How does a binder grip a protein surface built largely from the sides of helices, where small side chains such as alanine, serine and threonine lie beside long, charged ones? Nonpolar surface has to be covered without crowding, and any polar group that loses its water needs a new partner. That was the problem posed here by TsaE, a tRNA threonylcarbamoyladenosine biosynthesis protein from a Rhodospirillaceae bacterium, and the binder was a nanobody (VHH). All structures and outcomes below were predicted by a structural model and have not been verified by experiment.

Target sequence: MIELPDEAATCTFAACLASEAVAGDIIGLSGNLGVGKTVFARAFIRTLTRPDEVVPSPTFTLMQHYDSPRLAVYHYDLYRVESDNEVEELGFDDAMANAVSLIEWPERASVPQTEQRLDILIKEVYGACAEKRHLKINVGEGWSKRFQSILAVFEATAND

Starting nanobody: DVQLVESGGGSVQAGGSLRLSCAASGRTDSILAVAWFRQAPGKEREFVVAILLVFGHRSYADSVKGRFTISVDNAKDTVYLQMNSLKPEDTAVYYCAAKPFRDPRVDRNIYWGLGTQVTVSS

A model of the two together, with the target as the first chain:
């Protein structure tokens, strides 16, 4: 479990994760509505593209694509998914070939289970400041070494 | 590859100031974050300060907050560490470090400079 004392720490962890991402990665973001999944996703995408990238929640469109010279990102929001047919139309297999897939509400659909999958549960902390969060992370085998590097950099850089 | 060269070290009396520079060369457009670490004789290397370049977020070790300031000159690919109100406990070799974005063709997670000596006498 990882503590994020404020939004700046959330953005820092997302940047560390983005710096280690490679094509074929799948990153799931879970947690209650309003917990900060889109804040996390925005920081992740801006790390790979540019600091002022406009990153709306794709709740209605289900998916947005972001090009960058280093690594393209497919940002999904599955909150409104009603059927597996909608998921098949998203084309996860094609996105995985040359991009990282960043998926809000991954539990709403049959998202591929691969060794390159990493799943983050974002939780509010009862009684703490409004921006404090806890992360619970399930690390796929393909992330094992990279995740240790992420933790080392985050712990070194996460002070206020 | 990225190369880092520190400069600006030296000797100063307690209460004095020094400004360290870390000049980067090579593929500097691939750097996520820059940090300063320090190592006193017989001790492990310890974190001093970092800046996350994409967002400008700065993080300082508690022992240097309010005394040290990190800044960036993008035109010169150089990071500075302004060290004020120096104490004998700040005596160490100061290292610049850069965290790159992952490149699967390179098995290197962090680039390090060779270090610059800072000595604070009482």
């Amino acid at each position: 479990m990882i503590e994020l004392p404020d939004e700046a720490a959330t953005c820092t962890f997302a940047a560390c994760l983005a710096s280690e991402a490679v094509a074929g990665d799948i990153i799931g973001l879970s947690g209650n509505l309003g917990v900060g999944k889109t804040v996390f996703a925005r920081a992740f995408i801006r790390t790979l593209t540019r600091p002022d990238e406009v990153v709306p929640s794709p709740t209605f469109t289900l998916m947005q694509h972001y090009d960058s010279p280093r690594l393209a990102v497919y940002h999904y929001d599955l909150y409104r998914v009603e059927s597996d047919n909608e998921v098949e139309e998203l084309g996860f297999d094609d996105a995985m070939a040359n991009a990282v897939s960043l998926i809000e509400w991954p539990e709403r659909a049959s998202v591929p289970q691969t060794e390159q999958r990493l799943d983050i549960l974002i939780k509010e902390v009862y009684g703490a400041c409004a921006e404090k969060r806890h992360l619970k992370i399930n690390v796929g085998e393909g992330w094992s070494k990279r995740f240790q590097s992420i933790l080392a950099v985050f712990e070194a850089t996460a002070n206020d | 590859d990225v190369q880092l060269v520190e400069s600006g070290g030296g000797s100063v009396q307690a209460g004095g100031s020094l400004r360290l520079s870390c000049a980067a060369s090579g593929r500097t457009d691939s750097i996520l974050a820059v940090a300063w670490f320090r190592q006193a004789p017989g001790k492990e290397r310890e974190f001093v300060v970092a800046i996350l370049l994409v967002f400008g977020h700065r993080s300082y070790a508690d022992s240097v907050k309010g005394r040290f300031t990190i800044s960036v000159d993008n035109a010169k690919d150089t990071v500075y560490l302004q060290m004020n109100s120096l104490k004998p406990e700040d005596t160490a070799v100061y290292y610049c470090a850069a965290k790159p974005f992952r490149d699967p063709r390179v098995d290197r997670n962090i680039y390090w400079g060779l270090g610059t000596q800072v000595t604070v006498s009482s």

Residues are numbered sequentially along each chain, without an antibody numbering scheme. In the starting model, the nanobody's CDR1 placed Leu32 against target Ala15 and Ser19. CDR2 laid Val54 on target Thr47, and Phe55 on target Cys11, Ala43 and Arg46. From CDR3, Phe101 rested among target Ser19, Thr47, Leu48 and Arg70, while Lys99 and Arg102 each formed a salt bridge with target Glu20. Every variant was compared with the parent sequence, meaning the best design up to that point.

The variant H57R/R58K, in CDR2, performed about as well as the parent sequence in silico. His57 had only grazed target Ala8 and Thr12, whereas Arg57 hydrogen-bonded to Thr12 and to the backbones of target Ala8 and Thr157. Position 58 traded a faint contact with target Asn159 for one with Asp160. Exposed hydrogen bonds compete with water, which may be why the new ones brought no net gain. Neither mutation was kept.

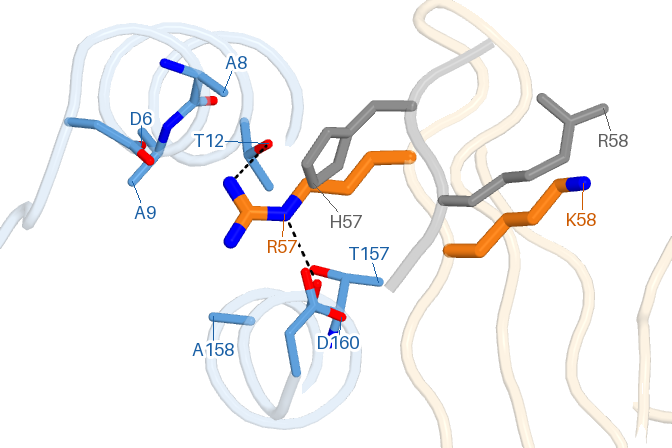
H57R/R58K near target Ala8, Thr12, Thr157 and Asp160, with old side chains in gray, new ones in orange and target residues in blue. Here and below, any dashes link polar atoms that lie close in one sampled model; the text goes by what most predictions agree on, which may be fewer bonds.

R108E, a charge reversal in CDR3, was disfavored by the calculation. Neither arginine nor glutamate made a lasting contact with the target, but neighboring Asn109 lost its hydrogen bond to target Ser149. The effect was presumably indirect, perhaps through the shape or overall charge of the loop. Arg108 stayed.

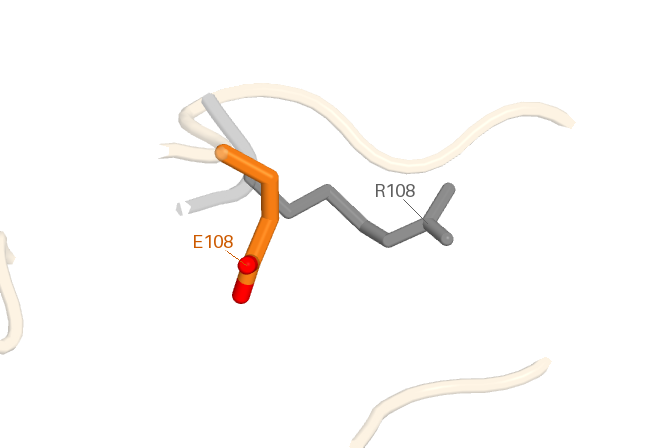
R108E, with no target residue close enough to be drawn.

With F101Y/N109M, both in CDR3, the calculation showed no real preference. Tyr101 added a hydrogen bond to the backbone of target Thr47 but no longer touched Leu48. Met109 lay against target Ser149, to which asparagine had hydrogen-bonded, and the backbone of nanobody Asp29 gained a bond to target Arg70. These gains and losses may have cancelled, and the parent sequence was retained.

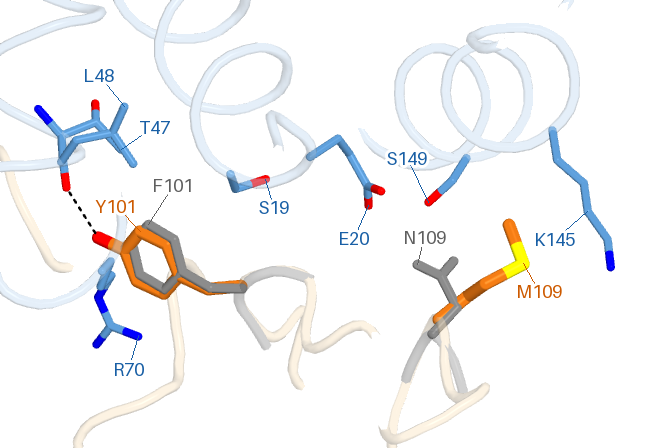
F101Y/N109M with target Ser19, Thr47, Leu48, Arg70 and Ser149.

H57L outperformed the parent sequence in silico. Where histidine had made only glancing contact, leucine settled against target Ala8, and elsewhere in CDR2, Val54 reached target Pro51. An alanine methyl group offers nothing to a polar side chain, but leucine can cover it at little cost in desolvation. That plausibly explains a gain that the arginine-containing variant had not delivered. Leu57 entered the parent sequence.

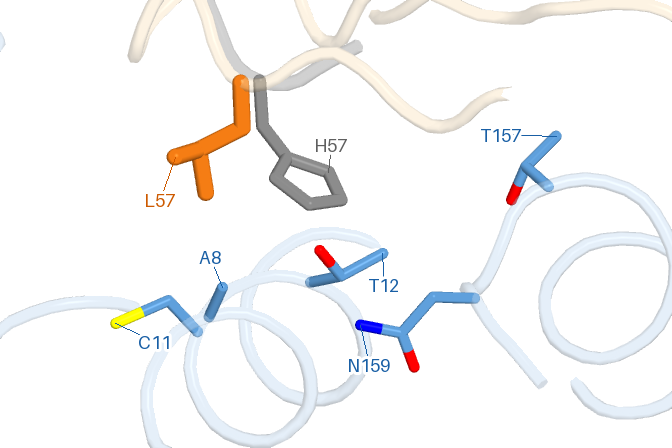
H57L beside target Ala8, Cys11 and Thr12.

The calculation strongly disfavored F55Q. The CDR2 phenylalanine had lain against target Ala43 and Arg46, while glutamine instead hydrogen-bonded to the Ala43 backbone and to target Thr47. A flat ring can cover both a methyl group and the long flank of an arginine, and a flexible amide was apparently a poor substitute even with its polar partners found. Phe55 was kept.

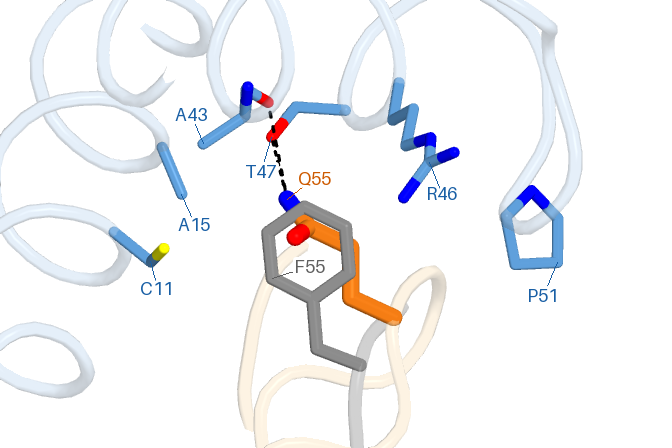
F55Q with target Ala43, Arg46 and Thr47.

L57M/N109H underperformed by a wide margin in silico. Met57 contacted target Cys11 in place of Ala8. His109 gave up the hydrogen bond to target Ser149, formed one to Glu20, and pressed against Glu20, Arg146 and Ser149. Nanobody Lys99 added contact with Glu20, but CDR2 lost ground: Ala50 and Ser59 let go of target Thr157, and Val54 left target Thr47. The new side chains may have disturbed how the nanobody sat, although their separate effects could not be told apart. Both were discarded.

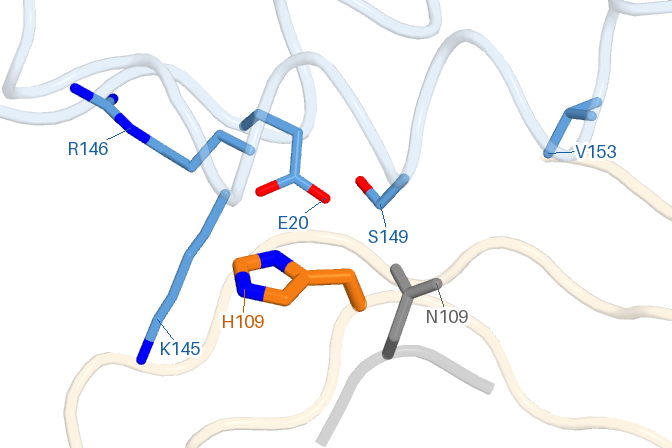
N109H among target Glu20, Arg146 and Ser149.

The CDR3 variant P100V/N109T was favored by the calculation. Valine, like proline, only brushed target Ser19. Thr109 preserved the hydrogen bond to target Ser149 and added one to Glu20. In CDR2, Phe55 gained contact with target Pro51, while Ala50 and Ser59 lost theirs with target Thr157. The histidine variant had also reached Glu20, so that bond alone was no guarantee of success. A compact hydroxyl serving both partners may have helped, as may the removal of proline's backbone constraint. The two mutations were carried forward together with Leu57.

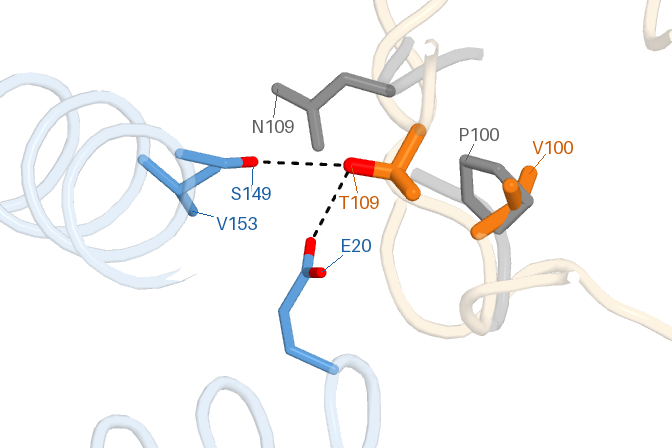
P100V/N109T with target Glu20, Ser149 and Val153.

L32I/V54Y, spanning CDR1 and CDR2, fell far below the new parent sequence in silico. Leu32 had touched target Ala15, Cys16 and Ser19, and isoleucine, which branches closer to the backbone, missed Cys16. Tyr54 retained target Thr47 but lost Pro51. Nanobody Arg27 also moved away from the like charge of target Arg70, to no evident benefit. Both replacements were still largely nonpolar, which suggests that shape mattered at one or both positions. Neither was adopted.

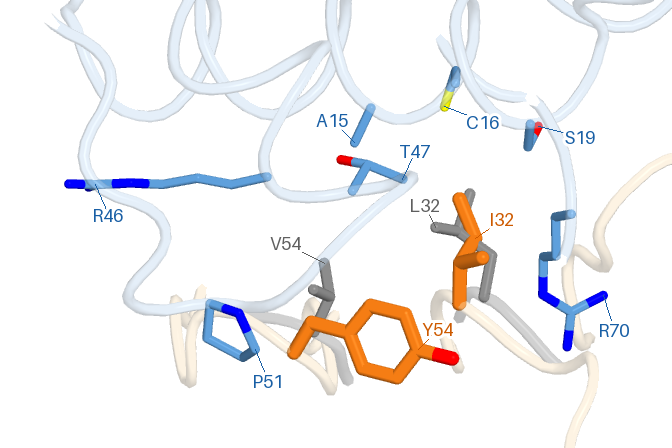
L32I/V54Y with target Ala15, Cys16, Ser19, Thr47 and Pro51.

P104I made little difference in silico. This CDR3 isoleucine lay properly against target Val22, which proline had scarcely reached, but framework Phe47 of the nanobody lost contact with target Ala156. One nonpolar contact seems to have been exchanged for another, and Pro104 remained.

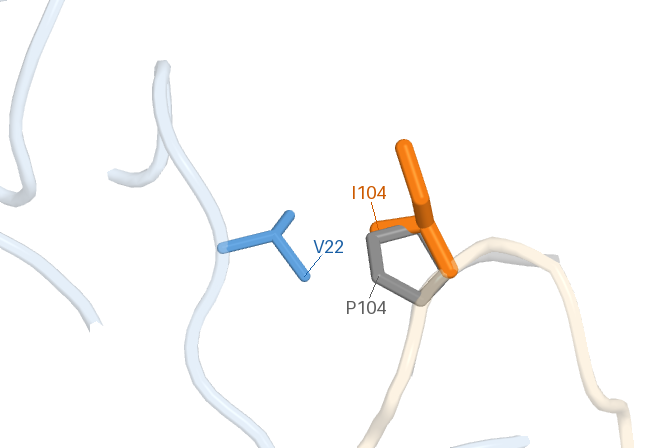
P104I next to target Val22.

R102T/I110H was heavily disfavored, and the calculation could no longer place the nanobody on the target with confidence. In the parent sequence, Arg102 had formed a backbone-to-backbone hydrogen bond with target Ser19, lain along target Glu20 and Arg146, and made a salt bridge with Glu20. Ile110 had covered target Val153. Removing a charge pair and a nonpolar contact from CDR3 at once was probably too costly, but without a reliable structure the loss could not be traced to either. The variant was dropped.

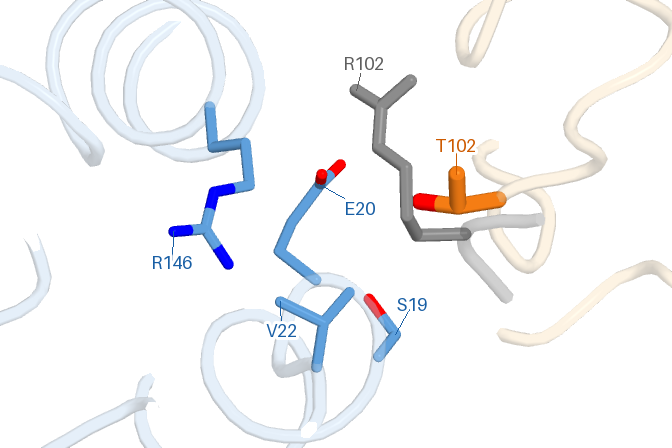
R102T with target Ser19, Glu20, Val22 and Arg146.

V100P/I110V underperformed in silico. The restored proline still only skimmed target Ser19, and Val110, one carbon shorter than isoleucine, had no stable contact with target Val153. Nanobody Ala50 and Ser59 regained target Thr157, while Phe55 lost target Pro51 and Thr109 lost its bond to target Glu20. This largely reversed the rearrangement seen with P100V/N109T, hinting that position 100 influenced the fit of its neighbors. The shorter side chain at 110 could equally have caused the decline. Val100 and Ile110 were retained.

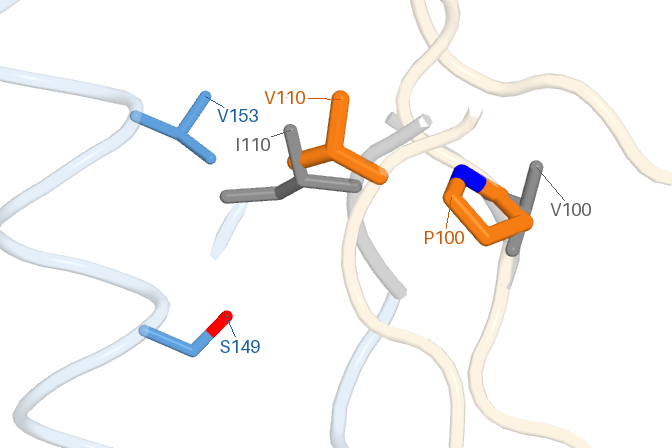
V100P/I110V near target Ser149 and Val153.

The calculation also disfavored V54S. Valine had fitted against target Thr47 and Pro51, and the smaller, polar serine hardly touched either. Two like-charge approaches disappeared, nanobody Arg27 to target Arg70 and nanobody Asp62 to target Asp160, yet this did not compensate. Taken with the tyrosine variant, the result suggested that a compact nonpolar side chain suited position 54, so valine stayed.

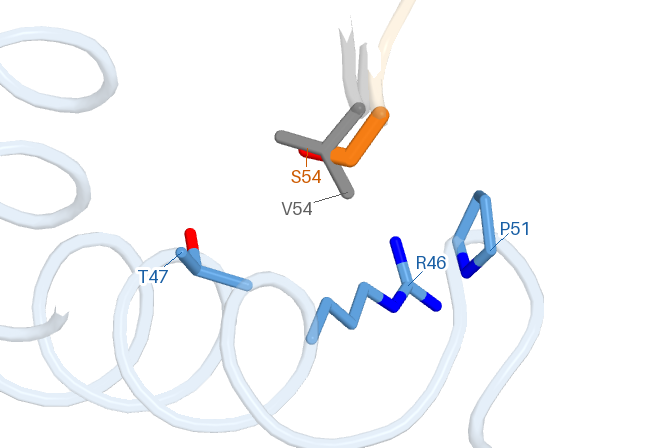
V54S with target Arg46, Thr47 and Pro51.

On its own, F101Y was level with the parent sequence in silico. The ring kept its contacts with target Ser19, Thr47, Leu48 and Arg70, and the residue added a hydrogen bond to the Thr47 backbone. The same two like-charge approaches were relieved. The ring appeared to do the useful work, with the hydroxyl merely tolerated, and Phe101 was left in place.

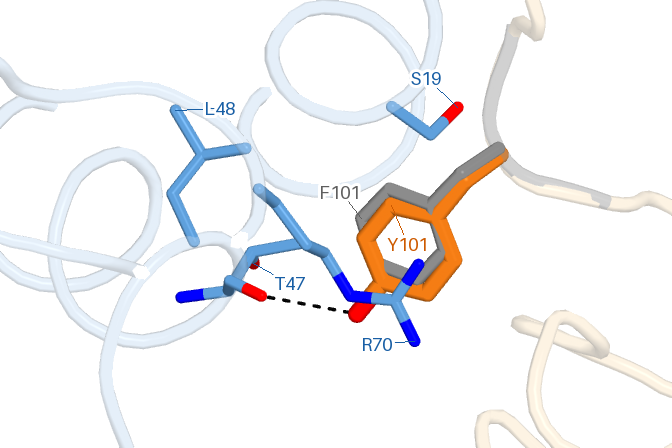
F101Y among target Ser19, Thr47, Leu48 and Arg70.

F101R underperformed severely in silico, leaving no trustworthy model of the complex. Arginine removed the ring that had sat among target Ser19, Thr47, Leu48 and Arg70. It would also have brought a positive charge close to Arg70 and nonpolar Leu48, a likely reason why it failed where tyrosine had been accepted. The mutation was rejected.

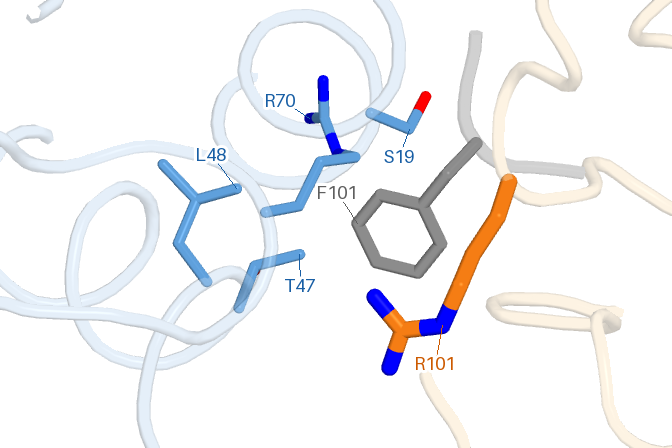
F101R with target Ser19, Thr47, Leu48 and Arg70.

S30P/R102L was strongly disfavored by the calculation. In CDR1, proline lost the hydrogen bond from Ser30 to target Arg70, and the backbone bond from neighboring Asp29 to Arg70 went too. Leu102 kept the backbone bond to target Ser19 and the contacts with Glu20 and Arg146, and its backbone even bonded to Arg70, but it could form no salt bridge. Nanobody Phe55 exchanged target Pro51 for Cys11. Both variants lacking Arg102 had fared badly, which is consistent with a role for its charge, although each carried a second mutation. The parent sequence was unchanged.

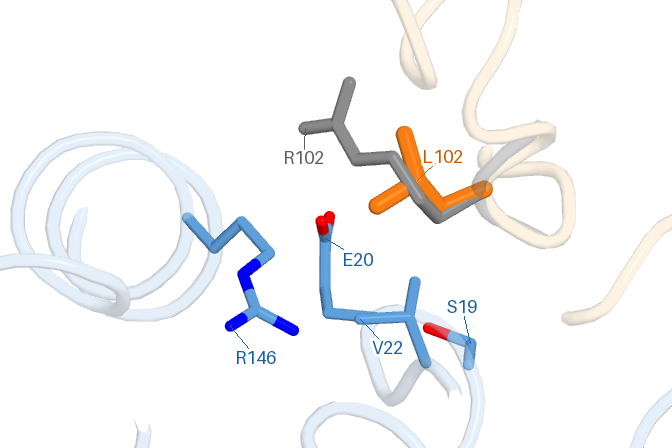
R102L with target Ser19, Glu20, Val22 and Arg146.

The best design overall therefore carried H57L/P100V/N109T. It far outperformed the starting nanobody in silico, and its interface was predicted with confidence.

Final nanobody: DVQLVESGGGSVQAGGSLRLSCAASGRTDSILAVAWFRQAPGKEREFVVAILLVFGLRSYADSVKGRFTISVDNAKDTVYLQMNSLKPEDTAVYYCAAKVFRDPRVDRTIYWGLGTQVTVSS

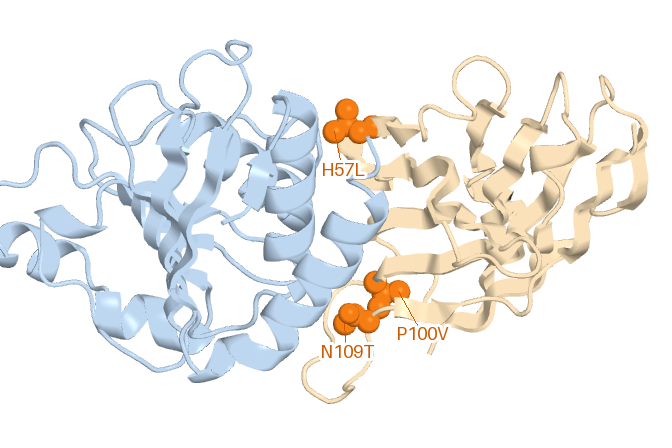
The whole final complex, with the target in pale blue, the nanobody in pale orange and the side chains that differ from the start as orange spheres.

For this target, the predictions favored well-fitted nonpolar side chains around a small polar cluster. The clearest evidence came from single mutations, which supported an aromatic ring at nanobody position 101 against target Thr47, Leu48 and Arg70, Phe55 over target Ala43 and Arg46, Val54 against target Thr47 and Pro51, and Leu57 on target Ala8. Paired mutations gave more tentative support to Leu32 on target Ala15 and Cys16, Ile110 on target Val153, and Val100 within CDR3. In the polar cluster, the favored design met target Glu20 with Lys99, Arg102 and Thr109, the last also bonding to target Ser149, while Ser30 bonded to target Arg70.

The predictions argued against small or flexible polar replacements at nanobody positions 54 and 55, a positive charge at 101 and a negative one at 108. With less certainty, they also argued against giving up Arg102. Extra hydrogen bonds were not enough to improve a design in silico, and they did not make up for lost nonpolar contact.